Engineer: What surface of the target does this binder cover?

Analyst: The starting design, a 63-residue helical minibinder, lies along a helix near the C-terminus of an Archaeoglobales acylphosphatase, covering leucines and isoleucines flanked by charged residues. All structures and binding effects here are computed from modelled interfaces, not measured.

Engineer: The target sequence is MKVKMIIKGKVHDVGYRLFLLEEADYLFIPKFDARNVKIDGKEALIVLVEGDEKQLRDFIEYVKTNKPEKAVVEEIRVEEYEGRVRDIEKFRASLNTAQLSKIVQVGLSMLEKQDLMLKRQDSMIEKQDETIKEIRNVKETIKVESEKTRDELGGKVDLLRSDLKEYLELNLKEIHSKISEIEKALKRAGIM

The starting binder is SAIRDFLRRQVAANRQYKRMLEEMLESARRAGDPESAADYKRFVDMAQENVDELERAVRQVPQ

Co-folded model of the target and the binder:
Amino acid sequence: MKVKMIIKGKVHDVGYRLFLLEEADYLFIPKFDARNVKIDGKEALIVLVEGDEKQLRDFIEYVKTNKPEKAVVEEIRVEEYEGRVRDIEKFRASLNTAQLSKIVQVGLSMLEKQDLMLKRQDSMIEKQDETIKEIRNVKETIKVESEKTRDELGGKVDLLRSDLKEYLELNLKEIHSKISEIEKALKRAGIM
Amino acid sequence: SAIRDFLRRQVAANRQYKRMLEEMLESARRAGDPESAADYKRFVDMAQENVDELERAVRQVPQ
């Protein structure tokens, strides 16, 4: 028994194909394919399944009542299908290859950003050290100093330190976020 | 594998970032600036968490 499903809506780049693959695996469906397409310029997902009647009935019911969290489903059509449906293992391999390519692209962007952050951090540290040394030298040269002059120099150093701390914290949080994105992609691809 | 090699490079970059933060922490302690030392310690801990997560990922990726 072979079925074609057409799922219209906001269905691209929301993890839908992996979501469906996991259910097809759970139901022991031997042949499965899912492809992103555009119909009249709108996002759609074409799903092909081949299995016994119970497997397909359970799969169709699941797809009609469940979706990935970020997906918006506007329409689901179910049709009989007469063509070939690829082996589920071949679909899984194709999905992993596409996820691997995406992971490499994201990783290259992260590597370039980390290199820039390291160079920028070195420059900021040198600037902070020079500013601190300049303030110390001024204080030592001036034997009797107005409290106002000393307070202004200390205020400028405090502002520089505050800016550096904010930059470092934002960078660390962004790096953490990117690491999390990479790990999720690797797990979805079955690499981890 | 290319993915494992990429992750190892990220581990090295993040270890260097942690070492820089450790130097800033020690500088703050020598300067007697406990507020900055506390902030840099928190940043060191955040960098260590990132390193640990990347190292776990390296171990889980097949060769």

Say whether E53->Y with A57->V, both in the binder's second helix, raises predicted binding.

Analyst: It does, in the prediction. Binder E53 sits beside target I179 and uncomfortably near the like charge of E183. Tyrosine hydrogen-bonds to E183 and adds contact with target H176 and S180, while V57 keeps target M192 and also reaches E183. Relieved repulsion and fuller packing probably outweigh binder V61 losing target I191. This mutant becomes the best design so far.

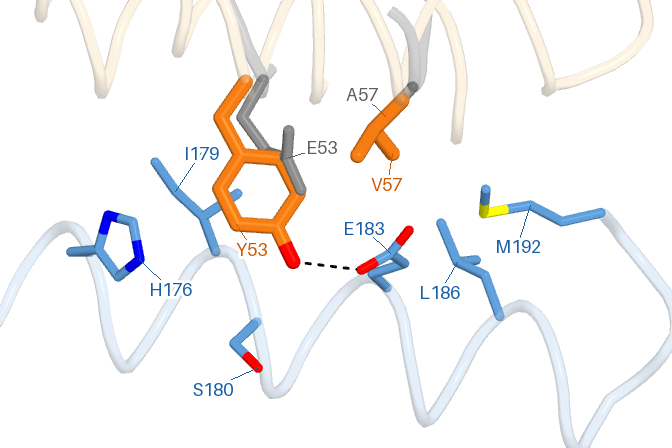
E53->Y and A57->V near target H176, I179, E183 and M192, with old side chains gray, new ones orange and target residues blue. Dashes in these pictures mark polar contacts in a single prediction; only those that persist from model to model count as bonds in the text.

Engineer: Consider L21->I in the first helix with L54->F in the second. Do they raise, lower or preserve predicted binding?

Analyst: They lower predicted binding, so neither is kept. I21 retains the leucine's contacts with target L168 and L172, and F54 adds target I182 to I179. The binder shifts, perhaps to accommodate the ring, but the contacts don't explain the loss.

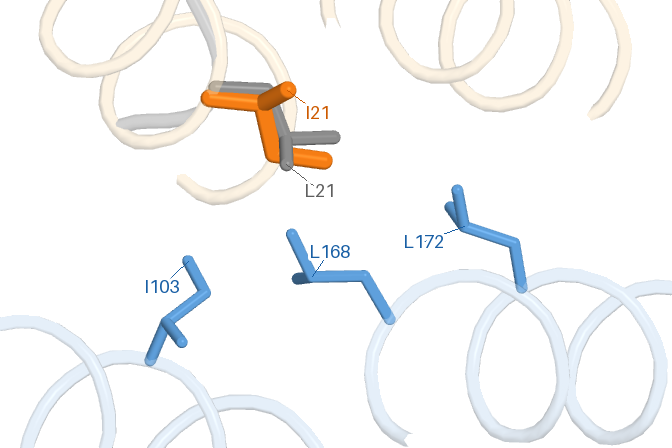
L21->I beside target I103, L168 and L172.

Engineer: Is S36->D with Y53->H harmful or helpful?

Analyst: Neither; the prediction is roughly neutral, and the best design so far stands. D36 trades serine's hydrogen bond to target K165 for salt bridges with R161 and K165. H53 keeps the bond to target E183 but loses H176 and S180. Gain and loss may cancel.

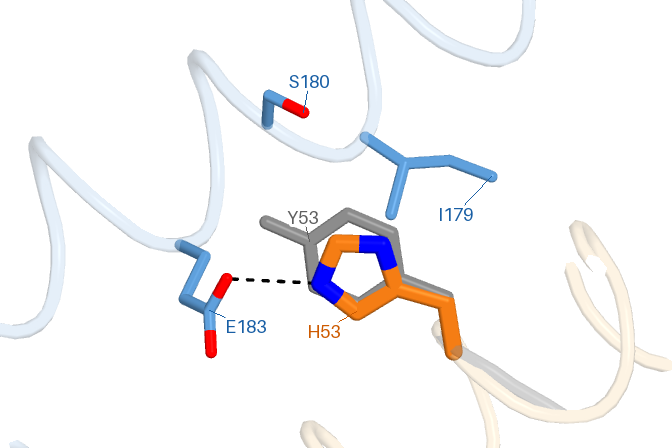
Y53->H beside target I179, S180 and E183.

Engineer: Is modelled binding preserved, improved or reduced following S36->P and V61->F?

Analyst: Greatly reduced in the prediction, with no reliable placement of the binder. Proline cannot make S36's hydrogen bond to target K165 and may distort the second helix. Phenylalanine adds bulk where V61, in the binder's tail, only grazes target L186, I191 and M192. Either could be responsible.

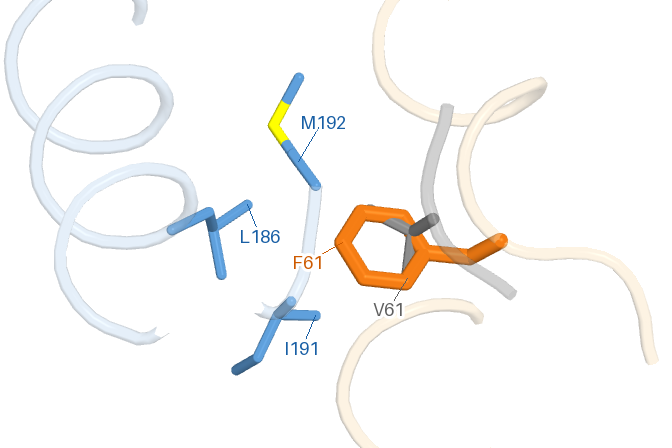
V61->F overlaid on the earlier pose, near target L186, I191 and M192.

Engineer: Is the mutant with Y17->L and N50->S predicted to bind less well than the best design so far?

Analyst: Yes, weaker binding is predicted. Binder Y17 rests against target L168, L172 and I175, whereas leucine, in a shifted pose, meets M117 instead. Binder N50 hydrogen-bonds to target H176 and the L172 backbone; serine appears too short for either.

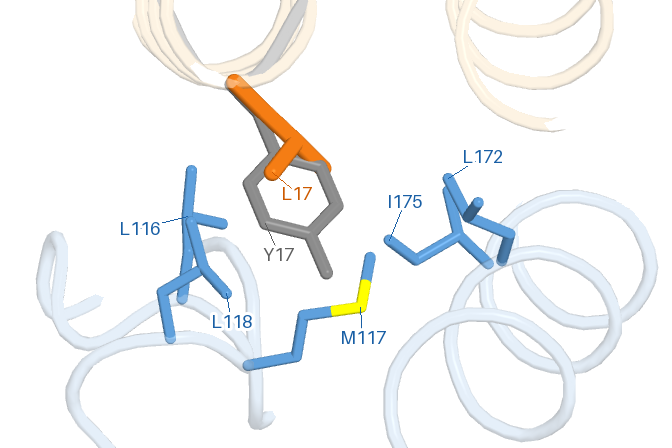
Y17->L among target M117, L172 and I175.

Engineer: Is the mutant with I3->M, Y17->A and L54->I expected to bind more tightly?

Analyst: No, far less tightly by prediction, and its position is uncertain. Alanine removes the ring covering target L168, L172 and I175, a plausible cause. However, the other edits also disturb hydrophobic contacts: binder I3 with target L186 and I191, and binder L54 with target I179.

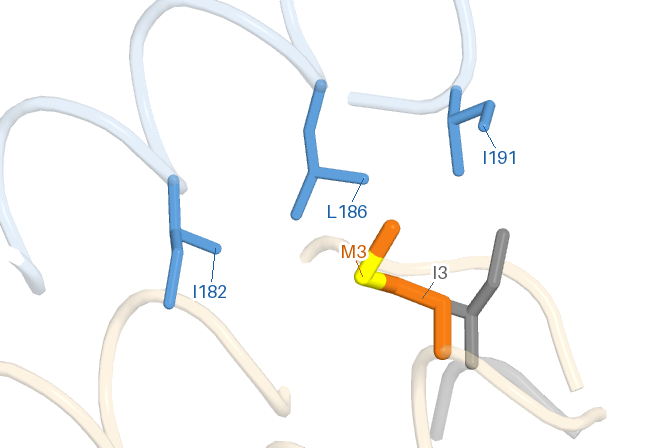
I3->M overlaid on the earlier pose, near target I182, L186 and I191.

Engineer: Say whether F43->M with Q60->N raises computed binding.

Analyst: It doesn't; predicted binding is flat, and neither is kept. M43 holds target K165 and L172 but gives up phenylalanine's contacts with L168 and E169. N60 still touches target M192, and binder Y17 gains a hydrogen bond to the target's L168 backbone. A flexible hydrophobic side chain seems tolerable at 43.

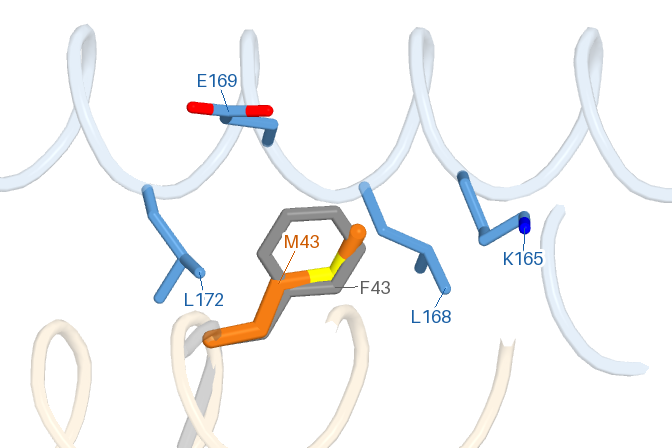
F43->M beside target K165, L168, E169 and L172.

Engineer: Consider I3->P with S27->M, both in the first helix. What happens to predicted binding?

Analyst: Predicted binding rises, making this the best design so far. Serine has no stable target partner, but methionine reaches L100 on another target helix as the binder shifts. P3 keeps target I191 and loses L186; proline is often tolerated in a helix's first turn. The new hydrophobic contact may drive the gain, though neither edit appears alone.

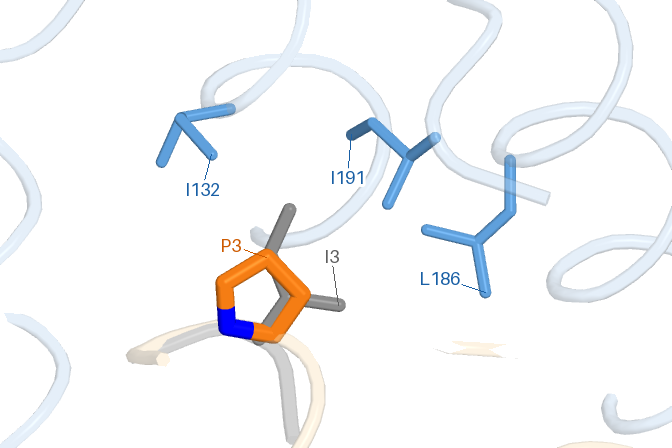
I3->P near target I132, L186 and I191.

Engineer: Are R9->E, L21->I and Q60->E together harmful or helpful?

Analyst: Helpful, by prediction, and all three carry forward into the best design so far. The edited residues don't explain it: E9 loses arginine's contact with target L118, I21 keeps target L168 and L172, and E60 keeps target M192 while approaching the like-charged E183. Repositioning may matter more. Binder P3 gains target M117 and binder F6 gains K113 and M117, although binder M24 and D39 lose packing against target L168 and K165, respectively.

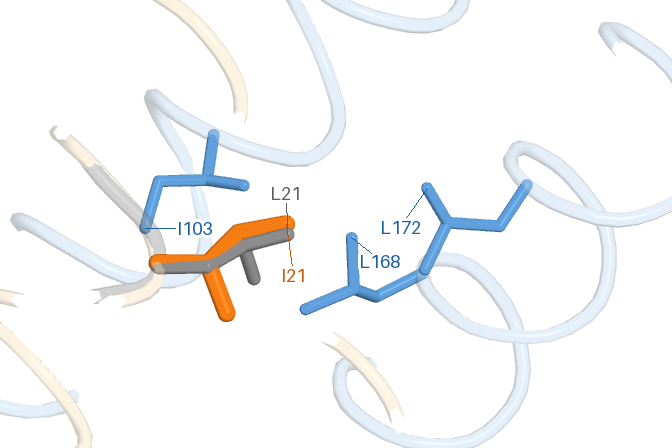
L21->I beside target I103, L168 and L172.

Engineer: Is predicted binding preserved, improved or reduced following F6->Y, E49->D and N50->D?

Analyst: Sharply reduced, as modelled. Y6 keeps target M117 and finds I182, but loses K113 and Q114. The shorter D49 no longer reaches target H176. D50 bonds to H176 but loses asparagine's bond to the target's L172 backbone, probably because aspartate cannot donate to a carbonyl. Binder Q10 also lets go of target Q114.

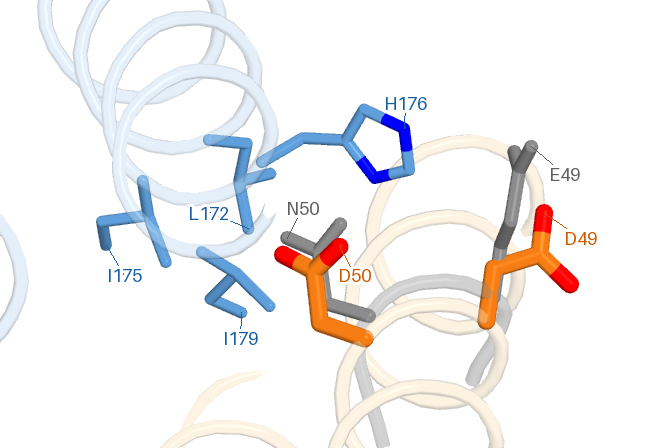
N50->D and E49->D beside target L172, I175, H176 and I179.

Engineer: Is weaker binding predicted with Q10->A, S36->R and V61->T?

Analyst: Yes, much weaker binding is predicted. Alanine forfeits Q10's hydrogen bond to target Q114. R36 loses serine's bond to target K165 and may be repelled by that positive patch. The more polar T61 only skims target M192, which valine rests against.

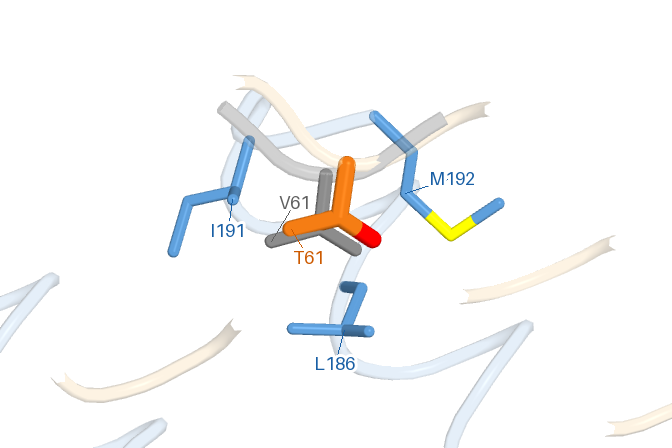
V61->T near target L186, I191 and M192.

Engineer: Is the mutant with F6->M and F43->D expected to bind more tightly?

Analyst: No, predicted binding falls steeply, with no dependable pose. Binder F6 loses the ring lying against target K113, Q114 and M117. Binder F43 covers target L168, E169 and L172, so aspartate would put a charge against two leucines and a glutamate, likely a poor match.

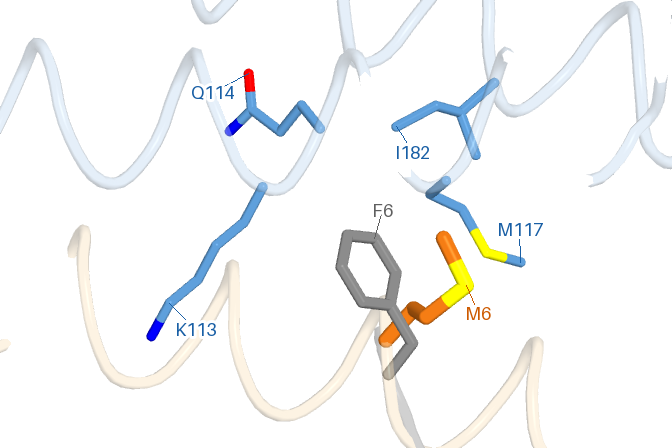
F6->M overlaid on the earlier pose, near target K113, Q114, M117 and I182.

Engineer: Say whether Y40->D with M46->I raises modelled binding.

Analyst: It doesn't; it lowers predicted binding severely and leaves the docking unresolved. Binder Y40 lies against target K165, and M46 spans target E169, L172 and K173. Aspartate might attract the lysine but offers little packing surface, and isoleucine lacks methionine's reach.

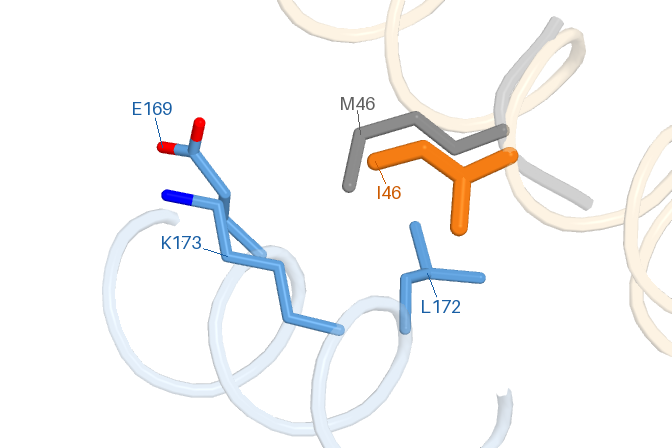
M46->I overlaid on the earlier pose, near target E169, L172 and K173.

Engineer: Consider Y40->M with M46->V. Do they raise, lower or preserve computed binding?

Analyst: They lower predicted binding greatly, again without a trustworthy pose. Avoiding a charge at 40 doesn't rescue the pair. Both mutants remove the ring beside target K165 and put a shorter, beta-branched residue opposite target L172, so either change could be the cause.

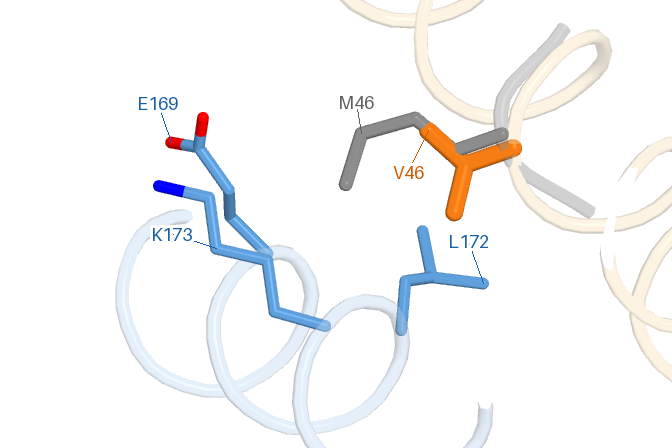
M46->V overlaid on the earlier pose, near target E169, L172 and K173.

Engineer: Are Q10->R, A13->L and E49->Y harmful or helpful?

Analyst: Very harmful in the prediction. R10 loses glutamine's hydrogen bond and merely brushes target M110 and Q114. L13 and Y49 keep their target partners, M110 and H176, without gaining others. Binder P3 loses target M117 and F6 loses K113, suggesting that added bulk unsettles the first helix.

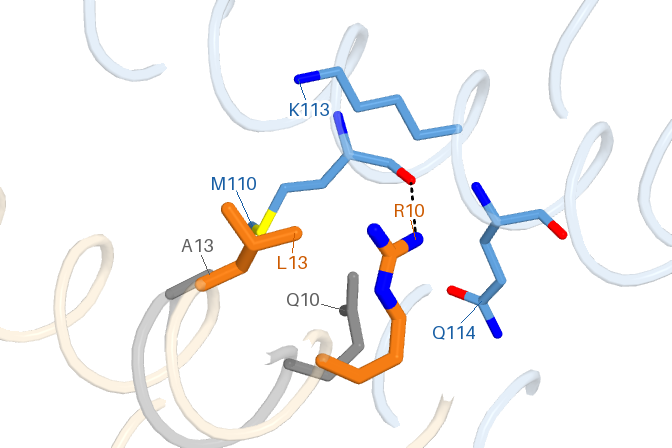
Q10->R and A13->L beside target M110, K113 and Q114.

Engineer: Which design comes out best overall?

Analyst: The one carrying I3->P, R9->E, L21->I, S27->M, E53->Y, A57->V and Q60->E. It has a confidently modelled interface and far better predicted binding than the start.

Its sequence is SAPRDFLREQVAANRQYKRMIEEMLEMARRAGDPESAADYKRFVDMAQENVDYLERVVREVPQ

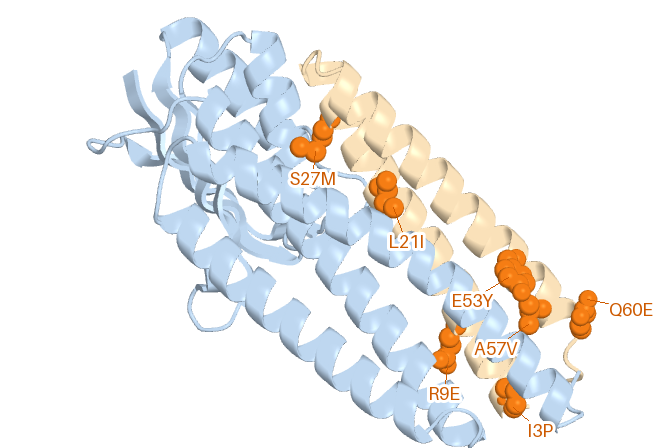
The whole final complex, target pale blue and binder pale orange, with side chains that differ from the start as orange spheres.

Engineer: What does this target want from a binder?

Analyst: The predictions favor covering two target stretches, N96 to M117 and R161 to M192, though combined edits make individual credit tentative. In the binder's first helix, they favor an aromatic Y17 bridging both stretches, F6 against target M117, Q10 bonding to target Q114, and hydrophobic residues at 21 and 27, the latter finally touching target L18 and N96.

In the second helix, they favor Y40 against target K165, phenylalanine or methionine at 43 and a long M46 around target L172, and N50 donating to its backbone. Binder 53 suits a hydrogen-bonding ring near target E183, binder 57 a valine near target M192, and binder 36 serine or aspartate near target K165.

They disfavor mutants that shrink 17, put aspartate at 43 or 50, replace Y40 while branching 46, give up Q10's hydrogen bond, or place proline or arginine at 36.